# A nanobody against a halobacterial BsuPI domain protein

The starting design was a 122-residue nanobody, modelled with CDR2 and CDR3 resting on a group of strands and adjoining loops. Its target was an intracellular proteinase inhibitor BsuPI domain-containing protein from Halobacteria.

Target sequence: MSLEGTLDATSADGTVQFTLSVENTGDDPVTAQFSNGCRADVAVVDDGTEIWRYTDGRMFTQVLGSEEFDPGETRTFDVEWDDPTPGSYTAVGELTAANCSCEAETTLSI

Starting nanobody: QVQLQESGGGLVQPGGSLRLSCAASGYTDDSYSMNWVRQAPGEGREWVSGISVKYGIKYYADSVKGRFTIARDNVKNTLYLLMDSLKSDDTAVYYCARRRHQLWREGEFDYWGQGTQVTVSS

Predicted starting complex, target first:
């Protein structure tokens, strides 16, 4: 499995934009398969405790989908945190594919 | 092939404590969460607690918060569930289960242990 992730966070106007970048660093194509419209999830963690999760209370279309990653290809997935609580956090982002995994972390201060 | 084996179940009085263990073997990386799932007689399976293996983030069902503690020994690759202040409705078979994702709650458990019986009765 050759998917490598990077997570970035940018804050502006009362929101935080998370971007999960997923790169296929391997020599073979990877097809990520999804059971609904969700592509990525993000958890915001304060000292080991999850304080916010993107998918909590959120509804997604029940449409099967896929994302293909050729060798060396990068795709990005955006997630937004509205009205974030001020503080210093770790964020963990994860591809929500059923057949493969990719995750990354970053730190942020709001 | 991943193998999960639980131990530590038994009979305990209300208000008592137990420690469950789950020995894991056969995995190749840290891209999993490890979980406790229970099934009371005549009921469906209920997720109890989980831990992100790579990030150490701990999760609890509302029904057990403040009473149960999940922990993992990375060296022995053993998952623990410390159960305090046990109540009769905690009576169930407790399973150790693995999920391929750290955070994603829609993922299925791909490996299950055989279960260990916990009985809380006066």
């Amino acid at each position: 499995m050759s998917l490598e992730g990077t997570l970035d966070a940018t804050s502006a106007d009362g929101t935080v934009q998370f971007t999960l970048s997923v790169e296929n660093t391997g020599d073979d194509p990877v097809t990520a398969q999804f059971s609904n419209g969700c592509r990525a999830d993000v958890a915001v963690v304060d000292d080991g405790t999850e304080i916010w999760r993107y998918t909590d209370g959120r509804m997604f279309t029940q449409v099967l989908g896929s994302e293909e990653f050729d060798p060396g290809e990068t795709r990005t997935f955006d997630v937004e945190w509205d009205d974030p609580t001020p503080g210093s956090y770790t964020a963990v982002g994860e591809l929500t594919a059923a057949n493969c995994s990719c995750e990354a972390e970053t730190t942020l201060s709001i | 092939q991943v193998q999960l084996q639980e131990s530590g179940g038994g009979l305990v009085q209300p208000g008592g404590s137990l420690r469950l263990s789950c020995a894991a073997s056969g995995y190749t990386d840290d891209s999993y969460s490890m979980n406790w799932v229970r099934q009371a007689p005549g009921e469906g399976r209920e997720w109890v607690s989980g831990i992100s293996v790579k990030y150490g983030i701990k999760y609890y069902a509302d029904s057990v918060k403040g009473r149960f503690t999940i922990a993992r020994d990375n060296v022995k690759n053993t998952l623990y569930l410390l159960m305090d202040s046990l109540k009769s409705d905690d009576t169930a078979v407790y399973y150790c289960a693995r999920r391929r994702h750290q955070l994603w709650r829609e993922g299925e458990f791909d490996y299950w242990g055989q279960g260990t019986q916990v009985t809380v009765s006066s």

All structures and binding effects were computational predictions, not experimental measurements. Numbering runs sequentially along each chain, without an antibody scheme.

In CDR2, Tyr55 lay against target Val92, Glu103 and Glu105, Ile57 met target Val45, and Tyr59 hydrogen-bonded to target Glu50. In CDR3, Leu103 sat among target Ala43, Arg53, Val92 and Glu94. The binder backbone at positions 102 to 104 hydrogen-bonded to that same Glu94.

Each step mutated the working design, meaning the best one so far, and was compared with it.

## CDR3 and CDR2 across the strands

Step 1 combined W104Y and R105Y, and the variant ranked higher. Trp104 had rested on target Thr96 and made a backbone hydrogen bond to target Glu94, whereas Tyr104 only grazed target Arg53. Arg105 had formed salt bridges with target Glu50 and Asp56 but lay near the positive Arg53; Tyr105 found no lasting partner. Elsewhere, binder Lys54 gained contact with target Glu103, and binder His101 with target Thr96. Relief of charge repulsion may have contributed, though neither mutation was isolated. Both were carried forward.

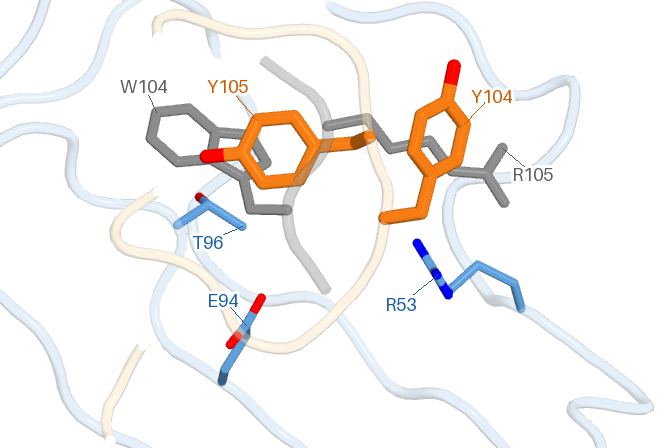
W104Y and R105Y near target Arg53, Glu94 and Thr96, with the old binder laid onto the new pose, old side chains gray, new ones orange and target residues blue. The close-ups each come from a single predicted structure, whose polar contacts are dashed; some don't hold up in repeat predictions, and the text doesn't count them.

Step 2, Y55F, left the ranking about unchanged. Phenylalanine covered target Val92, Glu103 and Glu105 just as tyrosine had, suggesting that the hydroxyl added little. The working design kept Tyr55.

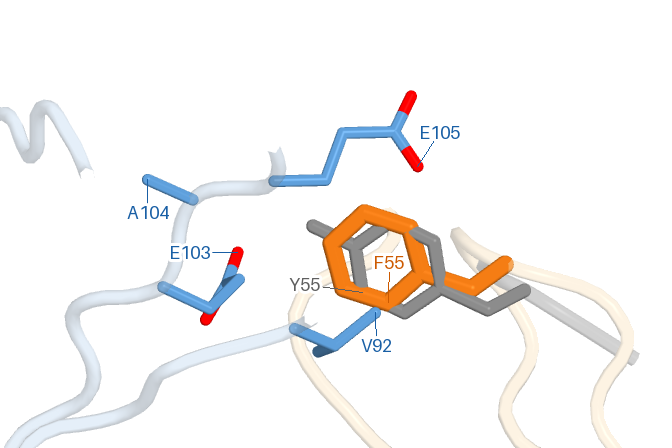
Y55F beside target Val92, Glu103, Ala104 and Glu105.

Step 3 paired K58R with H101G and gave a far better predicted binder. Lys58 had merely brushed target Gly48, but Arg58 hydrogen-bonded to the backbone of target Asp47, while its own backbone bonded to that of Gly48. His101 had contacted target Glu94 and Thr96 and bonded to the backbone of target Ala97; glycine kept only a faint touch on Glu94.

Binder Tyr55 also reached target Ala104, Ile57 reached target Val92, and Arg100 hydrogen-bonded to target Ser101. Glycine's small size and flexibility may have let the loops settle, or the new bonds at position 58 may have mattered more. Both mutations entered the working design.

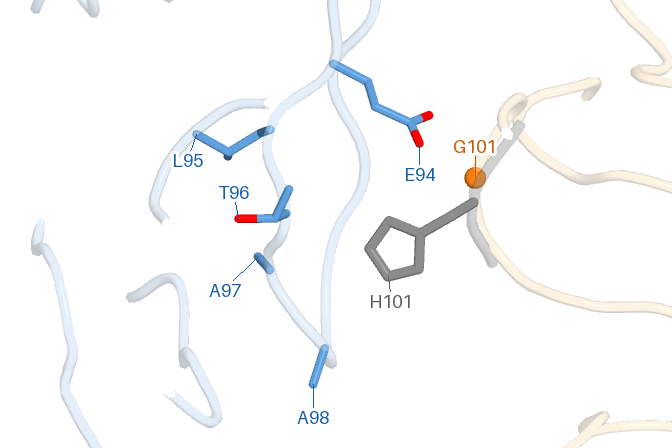
H101G beside the target stretch from Glu94 to Ala98.

In step 4, Y55F with G101H ranked lower. Phe55 retained the tyrosine's contacts, and His101 recovered its packing on target Glu94 and Thr96 and its bond to the target Ala97 backbone. Because Y55F had been neutral earlier, histidine was the likelier cause, despite touching more of the target than glycine. Neither mutation was kept.

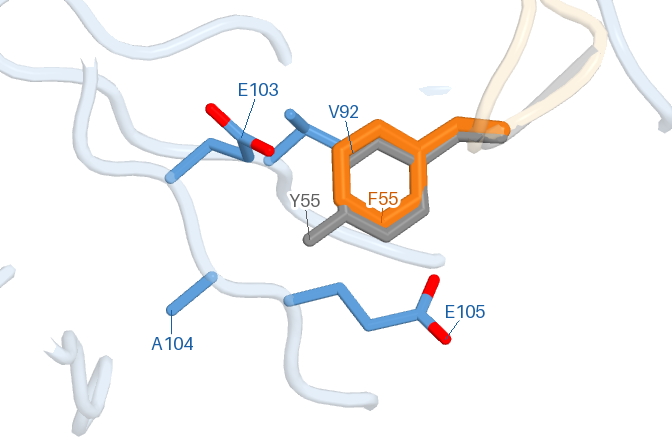
Y55F with target Val92, Glu103, Ala104 and Glu105.

Step 5 introduced G56N and G101P, a pair expected to hurt greatly. The glycines had been in only marginal contact, position 56 with target Gly48 and position 101 with target Glu94. The variant could not be placed reliably and was dropped. Proline restricts backbone shape and might have distorted CDR3, but the asparagine could also have been responsible.

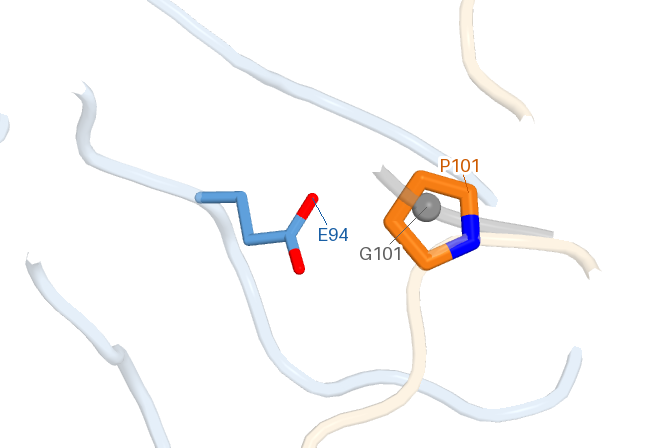
G101P near target Glu94, with the variant laid onto the earlier design's pose.

## CDR3 around target Glu94

With L103N and Y105E, step 6 ranked far lower. In the working design, Leu103 nestled among target Asp41, Ala43, Arg53, Val92 and Glu94, and Tyr105 had come to hydrogen-bond with Asp41 and Glu94. The discarded variant had no dependable pose. Plausibly, asparagine was too polar for the leucine's site, and glutamate was repelled by the acidic surface.

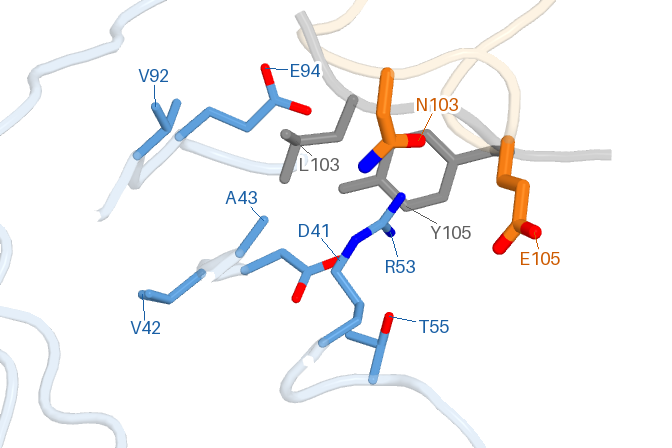
L103N and Y105E, laid onto the earlier design's pose, near target Asp41, Ala43, Arg53, Val92 and Glu94.

Step 7, G101K with L103V, produced a far poorer predicted binder and was set aside. Lysine added a long side chain near target Glu94, while valine shortened the one lying on target Ala43 and Val92. Crowding or lost packing could explain the result, but the new arrangement was too uncertain to tell.

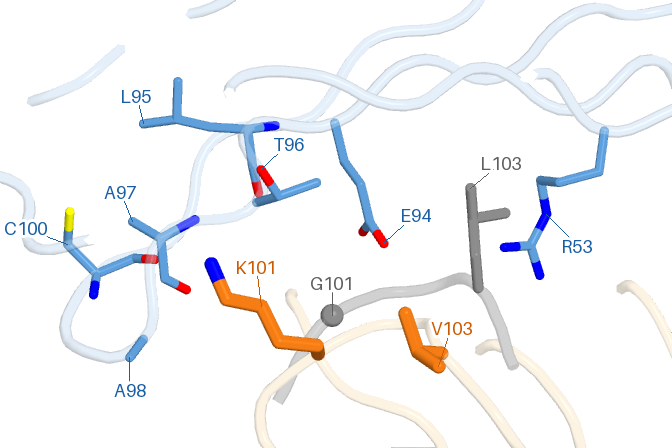
L103V and G101K, laid onto the earlier design's pose, near target Arg53, Glu94, Thr96 and Ala97.

## CDR1, CDR2 and the flanks of CDR3

Step 8 made the CDR1 mutation S31K, which ranked far lower. Ser31 had hydrogen-bonded to target Glu103. Lys31 formed a salt bridge with that glutamate and touched target Ser101, while binder Tyr55 lost contact with target Ala104. These changes did not readily explain so large a fall, although a compact side chain may simply have fitted better. Complementary charge was not enough, and serine stayed.

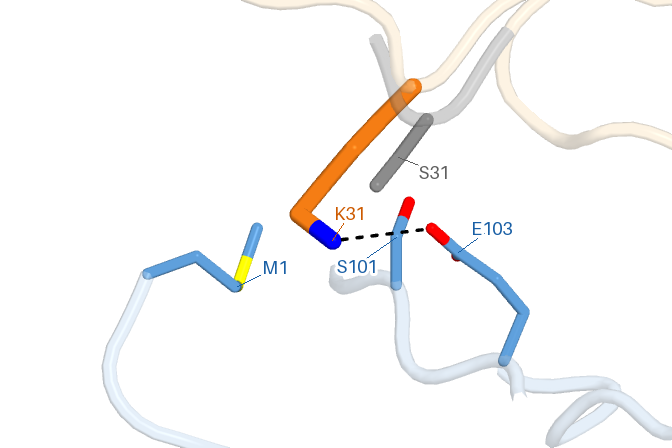
S31K beside target Met1, Ser101 and Glu103.

The mutations of step 9, I57H and Y104E, were expected to hurt severely. Ile57 had covered target Val45 and Val92, and the Tyr104 backbone had bonded to target Arg53. No trustworthy pose emerged, and the pair was dropped. Histidine may have matched the nonpolar valines poorly, or the added negative charge may have been unwelcome.

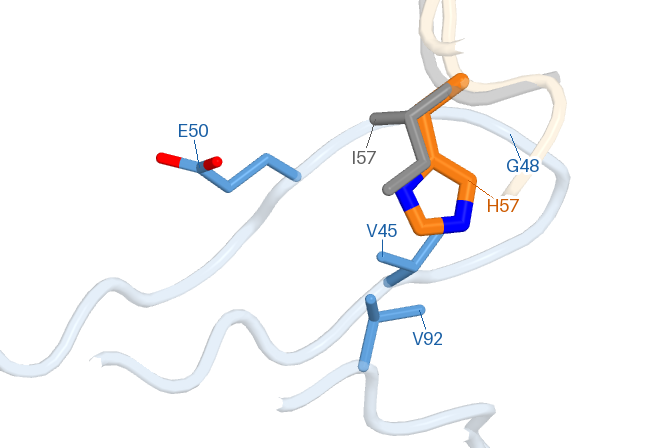
I57H, laid onto the earlier design's pose, near target Val45, Gly48, Glu50 and Val92.

Step 10 joined S31V to Y59H and ranked far lower. Both mutations removed a hydroxyl from a residue hydrogen-bonded to a glutamate: Ser31 to target Glu103, and Tyr59 to target Glu50. Losing those bonds was a possible cause, but the variant's placement remained unclear. The working design stood.

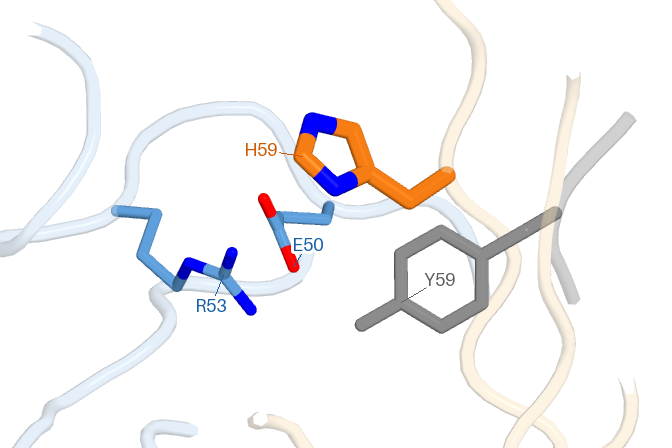
Y59H near target Glu50 and Arg53.

In step 11, K54R and Y105F yielded a much poorer predicted binder. Lys54 had formed a salt bridge with target Glu103, which Arg54 scarcely reached. Phe105 lacked the hydroxyl for bonding to target Asp41 and Glu94 and made no persistent contact. Each seemingly conservative mutation thus gave up a polar interaction, and neither was retained.

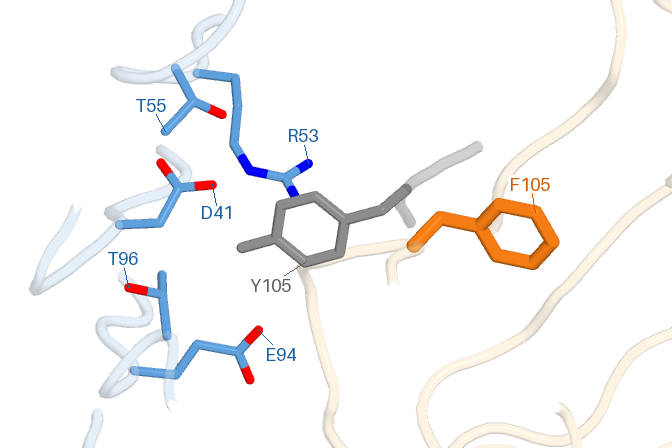
Y105F near target Asp41, Arg53, Thr55, Glu94 and Thr96.

Step 12 tried S31P with Y104R, and the ranking fell sharply. Pro31 leaned on target Ser101 and Glu103 without the serine's hydrogen bond. Position 104 exchanged its backbone bond to target Arg53 for a salt bridge with target Glu94 and bonds to the target backbone at Leu95 and Ala97. In CDR2, Lys54 lost its packing on target Glu103, and Tyr55 lost target Ala104. The gains apparently did not offset the losses, and the variant was discarded.

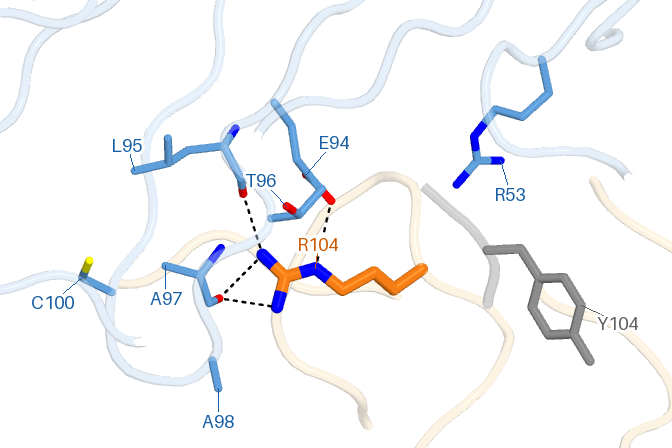
Y104R with target Arg53, Glu94, Leu95 and Ala97 among the residues drawn.

## The central patch and the edge near target Gly48

Step 13 combined L103V and Y105R and ranked far lower. Val103 kept most of the leucine's contacts but no longer reached target Arg53. Arg105 gave up the tyrosine's bonds to target Asp41 and Glu94, pairing instead with target Glu50 while lying against the like-charged Arg53. Binder Tyr59 lost its bond to target Glu50, and the Tyr104 backbone lost its bond to target Arg53. Either mutation could have driven this rearrangement, and the pair was not kept.

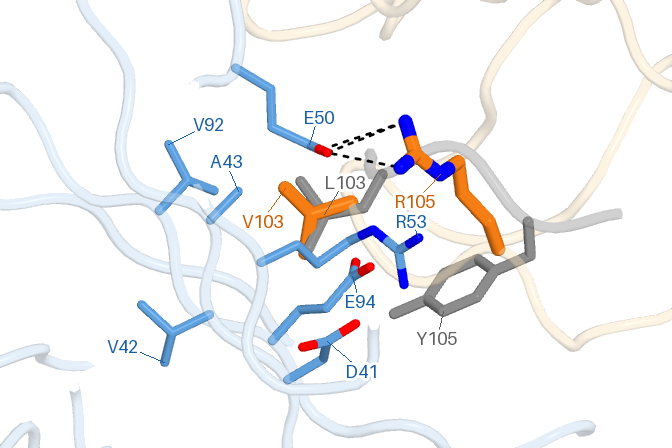
L103V and Y105R among target Asp41, Ala43, Glu50, Arg53, Val92 and Glu94.

R58W and G101A, in step 14, made a far poorer predicted binder. Arg58 had bonded to the target backbone at Asp47 and Gly48, and Gly101 had lain lightly against target Glu94. Either the bulky indole or the added methyl group might have disturbed the fit, but the rejected variant offered no reliable pose to check.

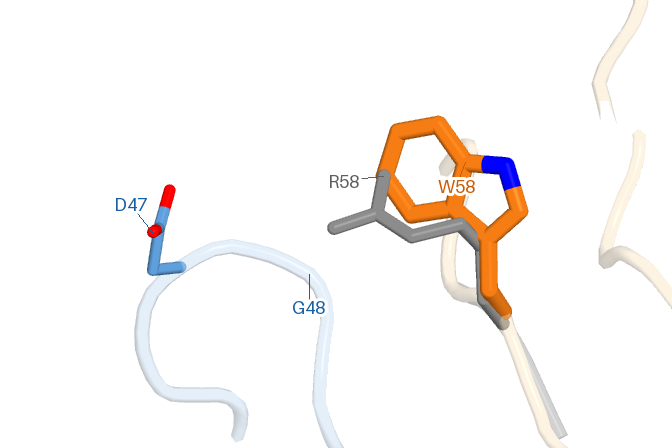
R58W, laid onto the earlier design's pose, beside target Asp47 and Gly48.

Step 15 brought together S31T and L103N, which were expected to hurt badly. Threonine retained a hydroxyl that could in principle bond to target Glu103, whereas asparagine put an amide where leucine had met target Ala43 and Val92. As in step 6, a variant containing Asn103 could not be positioned with confidence, which cast suspicion on that mutation without isolating it. Both were dropped.

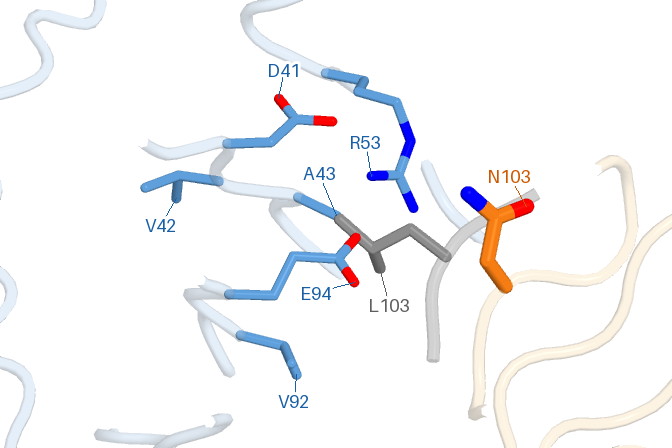
L103N near target Asp41, Ala43, Arg53, Val92 and Glu94.

Step 16, R58Y with L103I, ranked far lower. Tyr58 touched target Gly48 and bonded to target Thr49, replacing the arginine's bonds to the target backbone. Ile103 occupied much the same patch as leucine. However, the Tyr104 backbone switched from target Arg53 to Glu94, and Tyr105 lost its bond to target Asp41. Isoleucine's branch near the backbone may have shifted CDR3, though the losses at position 58 could equally have mattered. Neither was adopted.

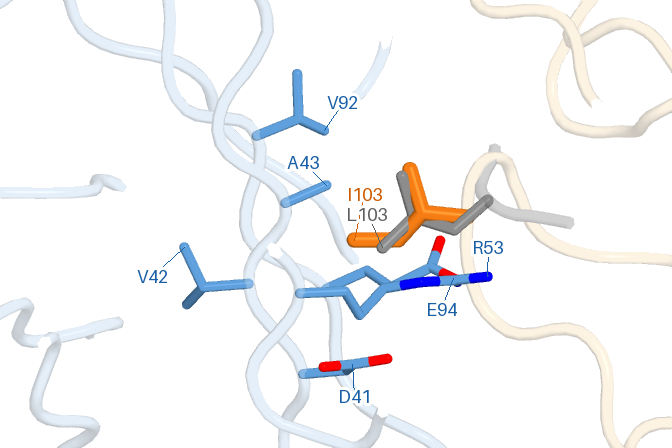
L103I among target Asp41, Val42, Ala43, Arg53, Val92 and Glu94.

Step 17 made Y105R alone and gave a better predicted binder, which became the working design. The tyrosine's hydrogen bonds to target Asp41 and Glu94 gave way to a salt bridge with Glu94, and binder Leu103 gained contact with target Val42. Binder Tyr55 lost target Ala104, so that contact appeared dispensable.

At the start and in step 13, Arg105 had paired with target Glu50 close to target Arg53. Here it found an acidic partner without that like-charge contact, a plausible reason for the difference. This result also pointed to L103V, alone or in combination with arginine, as the liability in step 13.

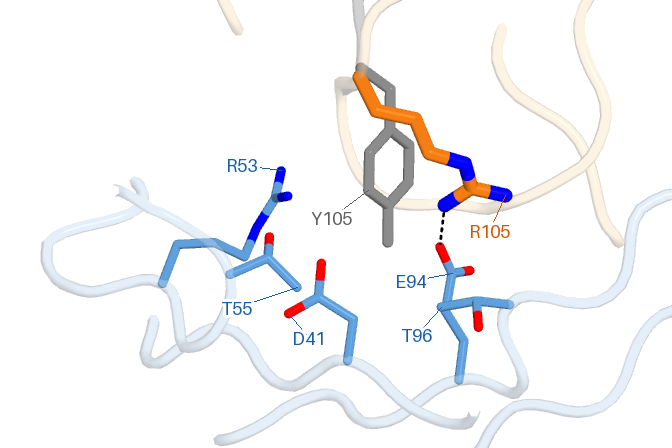
Y105R near target Asp41, Arg53, Thr55, Glu94 and Thr96.

## The whole interface

The design from step 17 was the best overall. It ranked far higher than the start and had a confidently predicted interface. It carried K58R, H101G and W104Y, with position 105 returned to its original arginine.

Final nanobody: QVQLQESGGGLVQPGGSLRLSCAASGYTDDSYSMNWVRQAPGEGREWVSGISVKYGIRYYADSVKGRFTIARDNVKNTLYLLMDSLKSDDTAVYYCARRRGQLYREGEFDYWGQGTQVTVSS

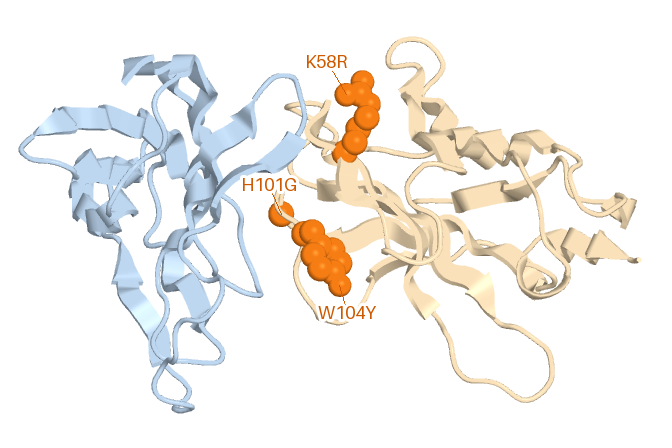
The final complex, with the target pale blue, the binder pale orange and side chains that differ from the start as orange spheres.

Against this target, the predictions favored nonpolar packing surrounded by well-placed partners for acidic residues. Binder Leu103 lay at the centre, over target Val42, Ala43 and Val92. Ile57 covered target Val45 and Val92, and position 55 supplied an aromatic ring, with tyrosine and phenylalanine about equal. Target Glu94 engaged the CDR3 backbone and binder Arg105, target Glu103 engaged binder Ser31 and Lys54, and target Glu50 engaged binder Tyr59. Binder Arg58 and Arg100 met the bordering target loops, and the largest gain came from Arg58 together with a small, flexible Gly101.

The predictions disfavored every variant that replaced binder Leu103, Ser31 or Gly101, or put glutamate at binder position 104 or 105, although most of that evidence came from paired mutations. They favored positive charge only in particular settings: arginine at 105 helped when it reached target Glu94, while lysine at 31 hurt despite forming a salt bridge.